Target, the general transcription and DNA repair factor IIH subunit TFB5 from Dikarya: MPKAQKGALLQCDPPQMAMVRKIDRESGHAYILEEIDDRTCLVKENKVEEIKAKVKELMDAAMGMDEDDNDDKDSDLD

Starting binder, a nanobody of 125 residues: QVQLVESGGGSVQAGGSLRLSCVASGDISSITAVGWFRQAPGKEREGVAALTTGRGVTYYADSVKGRFTVSLDNAKNTVYLQMNSLKPEDTALYYCAALKSTFGVLGYPEDYDYWGQGTQVTVSA

Co-folded model of the target and the binder:
């Protein structure tokens, strides 16, 4: 029985899951061990902080774009 | 605002069992995962067991796999931790925690938003 890569269960919503999939695809599948459901995936434990940071960067970029021209959203939820 | 209240802690001899309960109240519809964490004196808080509120995907720390079981009763808004084959190294203050954020790792205390006050578990040799 090979020593499997230890995984961390990452909970995310569907937009964040799409970001995780994109990051994983672009890296040549360096992060995801298994997608459990549409809101949960198992990521390589030694890569967890890396993918969290990359998702945060994508979220920050999306939030900046939204707040620049789409401030009817997230300005105190109106 | 979410309130979490733990109960079920106590003293037990090694090899014994305890069942912890955590009742959640308030704005619980936004909670995506609930879990149990523990902190022994002089150590960092660590994840013990957790599950997602949707499909019930579970996480267990390696040190408790096969001995502890986390479960959720949605009708009672209560999460349980069944602790079997307890060891002295399981002695700690056990916390219930809830993940409201849509992004977090089930076993990472820093990702959880709401915390109970803790219930003490003491396992004597």
């Amino acid at each position: 029985m090979p020593k499997a890569q230890k995984g961390a269960l990452l909970q995310c919503d569907p937009p964040q899951m799409a970001m995780v999939r994109k990051i994983d695809r672009e890296s040549g599948h360096a992060y995801i061990l298994e997608e459990i459901d549409d809101r949960t995936c198992l990521v390589k434990e030694n890569k967890v902080e890396e993918i969290k940071a990359k998702v945060k960067e994508l979220m920050d970029a999306a939030m900046g774009m939204d707040e620049d021209d789409n401030d009817d959203k997230d300005s105190d939820l109106d | 605002q979410v309130q979490l209240v733990e109960s079920g802690g106590g003293s037990v001899q090694a090899g014994g069992s305890l069942r912890l309960s955590c009742v959640a109240s308030g704005d619980i519809s936004s909670i995506t995962a609930v879990g149990w964490f523990r902190q022994a004196p002089g150590k960092e808080r660590e994840g013990v067991a957790a599950l997602t509120t949707g499909r019930g995907v579970t996480y267990y720390a390696d040190s408790v796999k096969g001995r502890f079981t986390v479960s959720l009763d949605n009708a009672k808004n209560t999460v349980y931790l069944q602790m079997n084959s307890l060891k002295p190294e399981d002695t700690a203050l056990y916390y219930c925690a809830a993940l409201k954020s849509t992004f977090g790792v089930l076993g990472y205390p820093e990702d959880y938003d709401y915390w109970g006050q803790g219930t003490q578990v003491t396992v004597s040799a």

The site centres on the target's strand from Gly7 to Gln11. On one side lies a helical surface with Gln16, Val48, Lys52 and Val55, and on the other are Ile36, Asp37, Asp38, Arg39 and Thr40. The nanobody's CDR3 runs along the strand and reaches the helices, while CDR2 faces Asp37 and its neighbours. Numbering is sequential along each chain, not an antibody scheme. Every structure here, and every gain, loss or tie, is a computational estimate rather than a measurement. All substitutions are in the binder.

The first step, Tyr59→Val + Leu106→Tyr, gives a much poorer predicted binder. In the starting design, Leu106 of CDR3 forms a backbone hydrogen bond with the target's Leu9 and rests against its side chain, which Tyr59 of CDR2 also grazes. The variant has no reliable pose, so its contacts cannot be read.

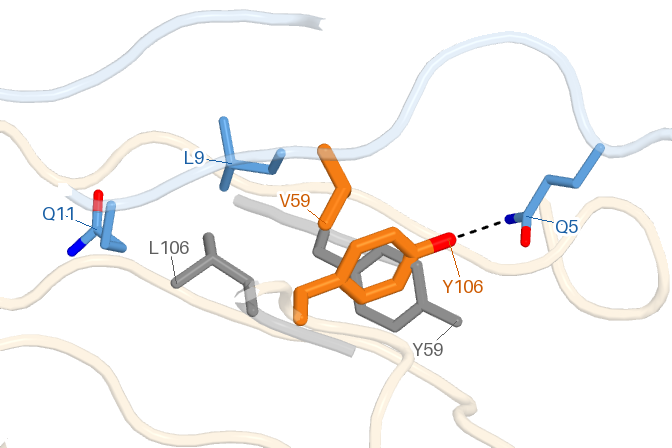
Tyr59→Val + Leu106→Tyr near target Gln5, Leu9 and Gln11, with old side chains gray, new ones orange and target residues blue. In every panel, a dashed line is a polar contact in that particular model; the description keeps to bonds found in a majority of the models.

Tyr59→Val + Leu106→Ser is a large predicted loss too, again without a dependable pose. Serine offers little of leucine's greasy surface to the target's Leu9. Both steps share Val59, however, so neither isolates position 106.

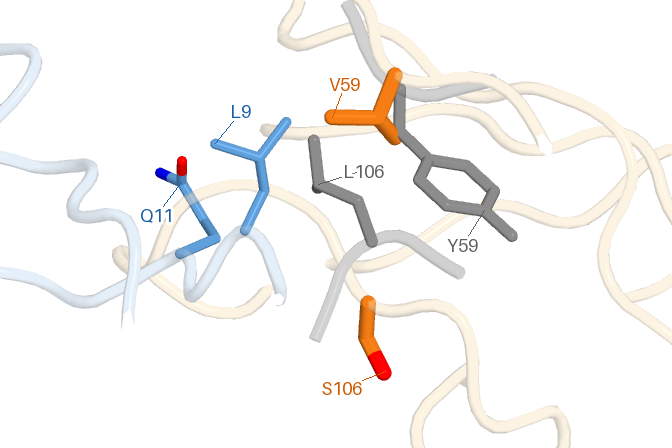
Tyr59→Val + Leu106→Ser, laid onto the earlier pose, beside target Leu9 and Gln11.

With Gly104→Lys + Val105→Gly, the nanobody is far less likely to bind, by the model. Gly104 pairs backbone to backbone with the target's Gln11, and Val105 lightly brushes the strand and helix. No convincing complex emerges, perhaps because a long side chain crowds this close pairing while the new glycine loosens the loop.

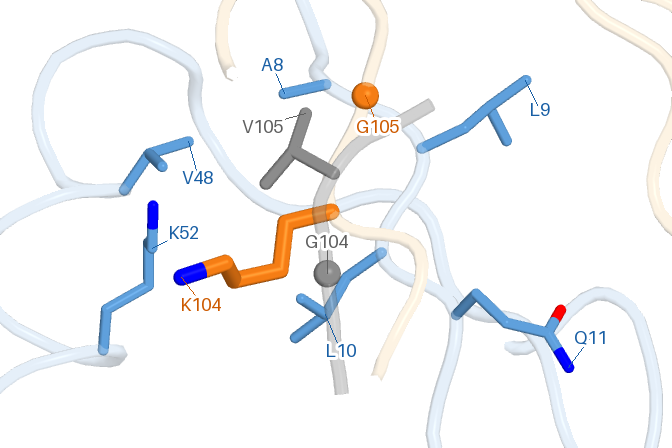
Gly104→Lys + Val105→Gly, laid onto the earlier pose, with target Ala8 to Gln11, Val48 and Lys52.

Gly54→Ser + Gly107→Leu brings a predicted gain and becomes the best design so far. Neither glycine had a steady contact. Ser54 only grazes the target's Arg39, and Leu107 makes no lasting contact either. Elsewhere, binder Thr32 gains a hydrogen bond to target Gln11, and binder Arg55 gains a salt bridge to Asp38 while nearing the like-charged Arg39. Some packing and the salt bridge from binder Asp62 to Lys6 disappear. Replacing glycines may steady the loops, though the contacts do not establish this.

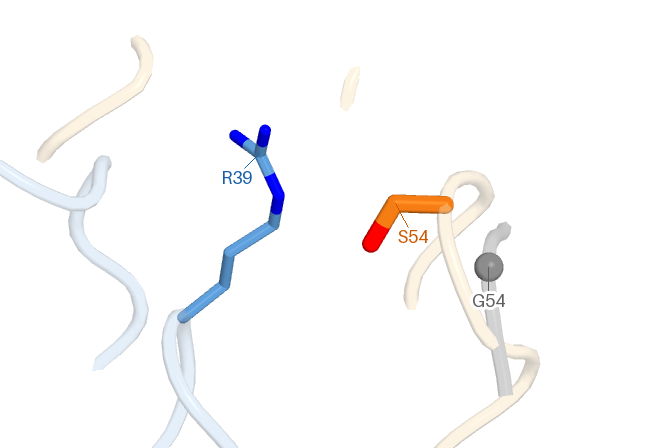
Gly54→Ser beside target Arg39.

Next, Thr32→Ser + Phe103→Arg makes a far poorer predicted binder, with no trustworthy pose. Thr32 in CDR1 supplied that hydrogen bond to Gln11, and Phe103 in CDR3 nestled among the target's Leu10, Cys12, Gln16, Lys52 and Val55. Serine keeps a hydroxyl, so the likelier problem is arginine's charge in a largely nonpolar pocket next to a lysine.

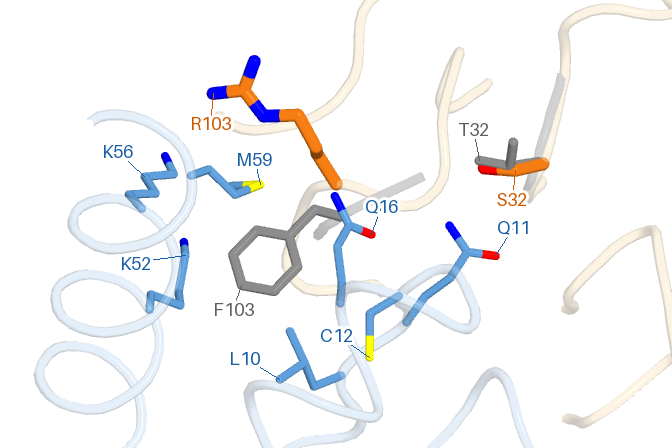
Thr32→Ser + Phe103→Arg, laid onto the earlier pose, with target Leu10, Gln11, Cys12, Gln16 and Lys52.

Thr52→Asp + Phe103→Trp also carries a large predicted loss. Tryptophan keeps the phenylalanine's contacts and reaches the target's Val20, while Asp52, like the threonine, just skims Gln11 and Thr40. In CDR2, Val57 loses its packing on target Ile36, and Tyr59 its packing on Leu42. The bigger ring may shift the binder, or the aspartate may be costly without a charged partner.

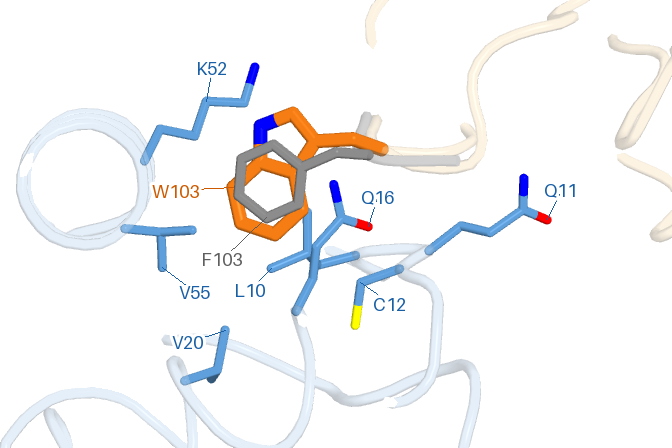
Phe103→Trp among target Leu10, Cys12, Gln16, Val20, Lys52 and Val55.

By the model, Arg55→Tyr + Ser101→Val is much less likely to bind. Tyr55 lies against the target's Asp37 and Asp38 and replaces the Asp38 salt bridge with a hydrogen bond. Val101 loses the backbone hydrogen bond that Ser101 made to target Gln11, and binder Thr32 loses its bond to Gln11 as well. New packing on that glutamine apparently fails to make up for the weaker polar contacts.

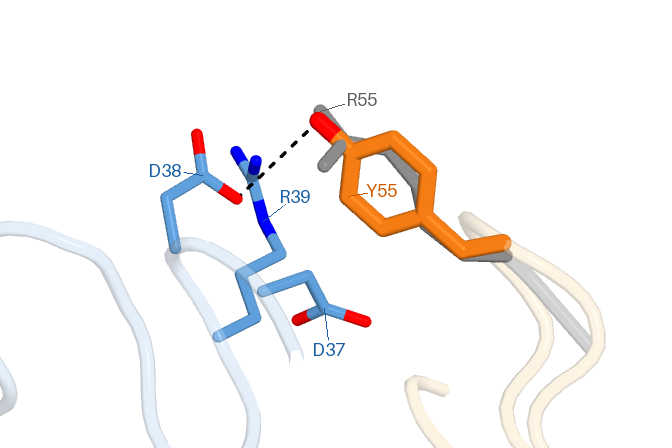
Arg55→Tyr beside target Asp37, Asp38 and Arg39.

Ala33→Leu + Tyr59→Lys leaves predicted binding about unchanged and is not kept. Leu33 in CDR1 presses on the target's Gln11, which alanine hardly reached. Tyr59 had by now been bonding to the backbone of target Gly7 and covering Leu9 and Leu42, whereas lysine keeps only the Leu9 contact. The two effects may cancel.

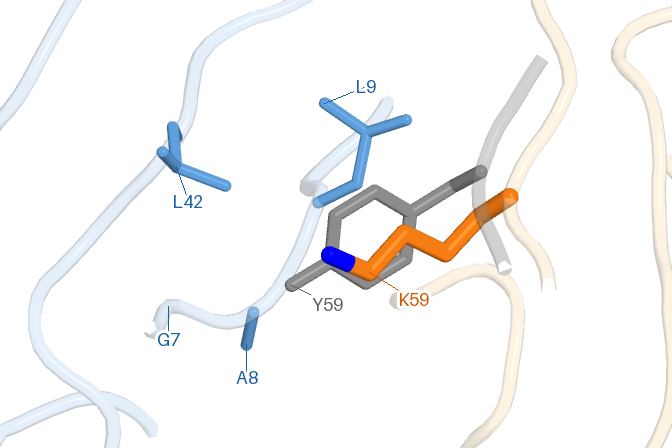
Tyr59→Lys near target Gly7, Ala8, Leu9 and Leu42.

Gly104→Val + Tyr108→Gly produces a large predicted loss and no credible pose. It puts a branched side chain where the binder's backbone meets target Gln11 and removes the ring that covered target Val48. Either could be responsible.

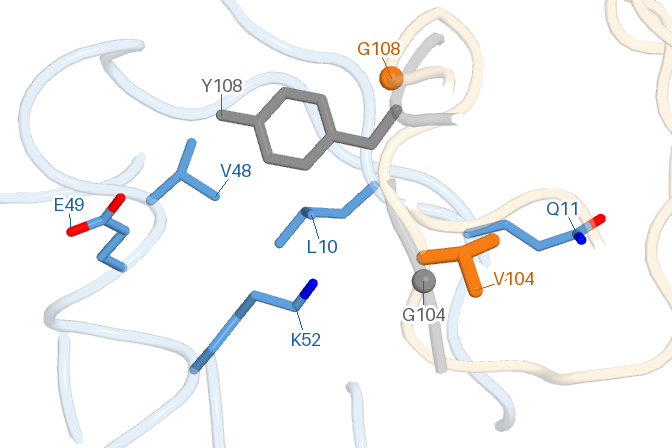
Gly104→Val + Tyr108→Gly with target Leu10, Gln11, Val48, Glu49 and Lys52.

The design with Arg55→Lys + Asp111→Trp is a poorer predicted binder. Lys55 preserves the salt bridge to the target's Asp38. Trp111 in CDR3 gives up the aspartate's salt bridge to target Lys52 and lies against Val48 and Lys52 instead. That lost charge pair is a plausible cause, although binder Val57 also slips off Ile36.

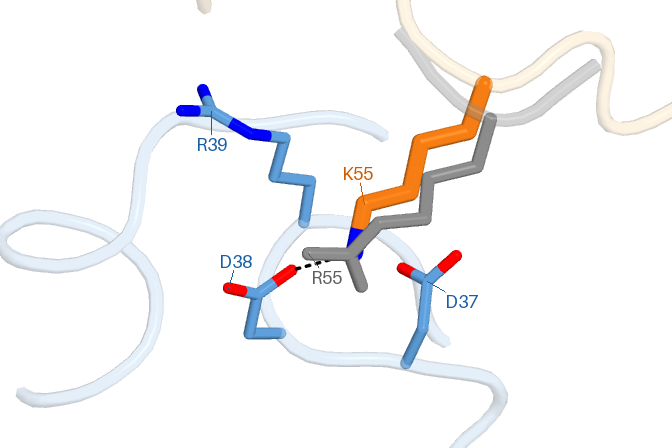
Arg55→Lys beside target Asp37, Asp38 and Arg39.

Thr102→Arg + Phe103→Thr leaves the nanobody far less likely to bind, by the model. Arg102 forms a salt bridge with the target's Asp13 but gives up threonine's hydrogen bonds to Asp13, Gln16 and the Cys12 backbone. Thr103 touches Cys12 and bonds to Gln16, yet no longer packs against Leu10, Lys52 or Val55. The new polar contacts seem a poor exchange for a filled pocket and a paired backbone.

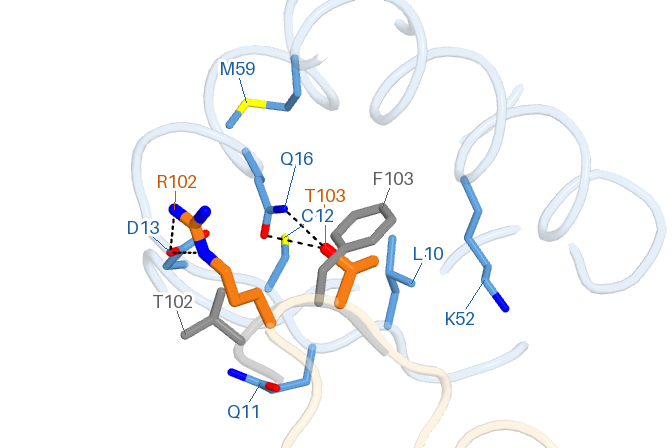
Thr102→Arg + Phe103→Thr with target Leu10, Cys12, Asp13, Gln16 and Lys52.

A large predicted loss follows Tyr59→Leu + Tyr108→His. Leu59 keeps the target's Leu9 but loses Gly7 and Leu42, and His108 leaves Val48 and merely grazes Glu49. Binder Thr32 and Thr102 also lose hydrogen bonds. Since Lys59 shed the same contacts in a neutral step, suspicion falls on position 108, though Leu33 may have compensated there.

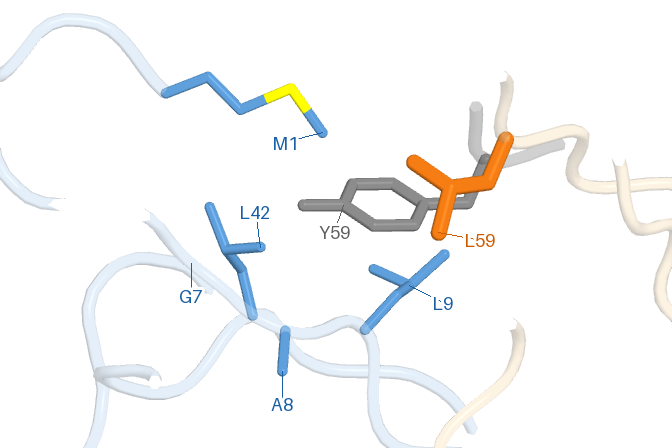
Tyr59→Leu near target Gly7, Ala8, Leu9 and Leu42.

Arg55→His + Phe103→Leu is an about equal predicted binder and is not carried forward. His55 trades the salt bridge for a hydrogen bond to the target's Asp38 and leans on Asp37 and Arg39. Leu103 retains all the pocket contacts except Cys12, and binder Val105 settles onto Val48. This suggests that the pocket can accept a nonpolar side chain without a ring.

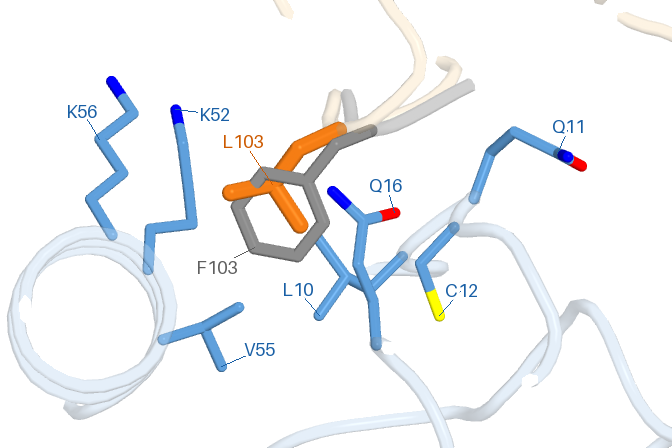
Phe103→Leu among target Leu10, Cys12, Gln16, Lys52 and Val55.

Val34→Met + Leu99→Met is more likely to bind, by the model, and becomes the best design so far, keeping Ser54 and Leu107. Met99 in CDR3 packs against the target's Gln11, which Leu99 had been only brushing, and binder Thr52 and Leu106 close in on it too. Flexible methionine may fit the glutamine better than branched leucine. Position 34 in CDR1 has no steady target contact before or after, but could contribute indirectly.

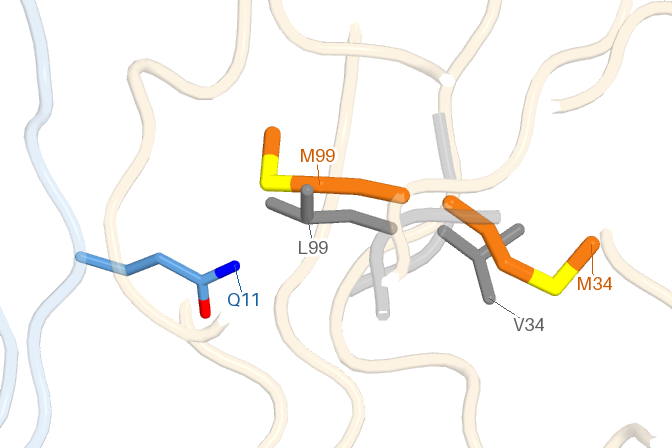
Val34→Met + Leu99→Met with target Gln11.

On this new background, Arg55→Tyr + Leu106→Gly is a much poorer predicted binder. Tyrosine exchanges salt bridges with the target's Asp37 and Asp38 for packing and a hydrogen bond to Asp38. Gly106 keeps the backbone bond to Leu9 but has no side chain to cover Leu9 or Gln11, and binder Ser101 loses its bond to Gln11. His55 made similar contacts in a neutral step, which points toward the missing leucine, although Tyr55 has fared badly both times.

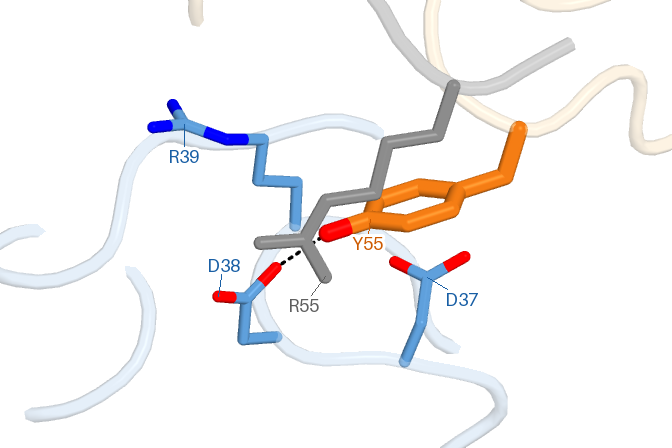
Arg55→Tyr beside target Asp37, Asp38 and Arg39.

Val57→Ile + Gly104→Asn gives a predicted loss. Ile57 packs on the target's Thr40, which valine only skimmed. Asn104 keeps the backbone pairing with Gln11 and adds another hydrogen bond to it. However, binder Ser101 loses its bond to Gln11, Thr32 switches to a backbone bond, and Thr102 lets go of the Cys12 backbone. A side chain at 104 seems to disturb the surrounding network.

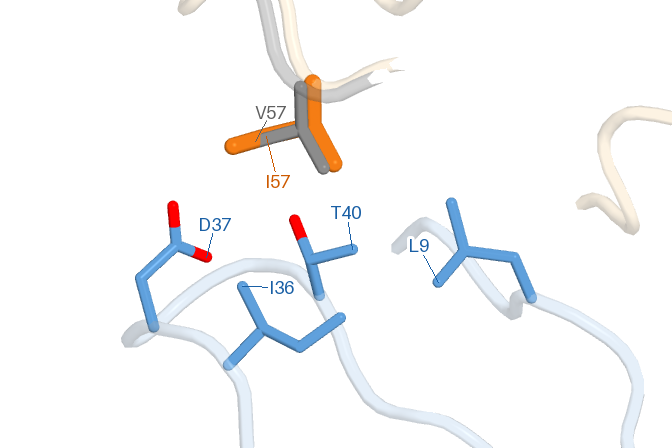
Val57→Ile near target Leu9, Ile36, Asp37 and Thr40.

The best design overall carries Val34→Met + Gly54→Ser + Leu99→Met + Gly107→Leu. It is a far better predicted binder than the start, with a moderately confident modelled interface.

Its sequence: QVQLVESGGGSVQAGGSLRLSCVASGDISSITAMGWFRQAPGKEREGVAALTTSRGVTYYADSVKGRFTVSLDNAKNTVYLQMNSLKPEDTALYYCAAMKSTFGVLLYPEDYDYWGQGTQVTVSA

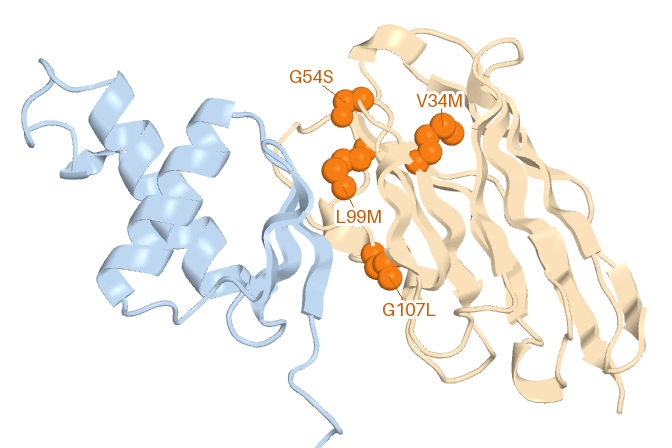
The final complex, with the target pale blue, the binder pale orange and side chains that differ from the start as orange spheres.

The predictions favor a CDR3 that pairs its backbone with the target's Leu9, Gln11 and Cys12 through binder positions 106, 104 and 102. They favor glycine at 104, leucine at 106, threonine at 102 and a nonpolar phenylalanine, or perhaps leucine, in the pocket at 103. Target Gln11 is best surrounded by hydrogen bonds from Thr32 and Ser101 and by packing from Met99. At the edges, binder Tyr108 covers Val48, Tyr59 covers Leu9 and Leu42, Asp111 pairs with Lys52, and Arg55 meets Asp37 and Asp38, where histidine may also serve. Ser54, Leu107 and Met34 accompany gains with little or no direct contact.

Because substitutions came in pairs, these preferences remain inferences. The predictions argue against any side chain at 104, polar or oversized residues at 103, tyrosine at 55, shrinking 106 or 108, and adding contacts at the expense of the hydrogen bonds along the target's strand.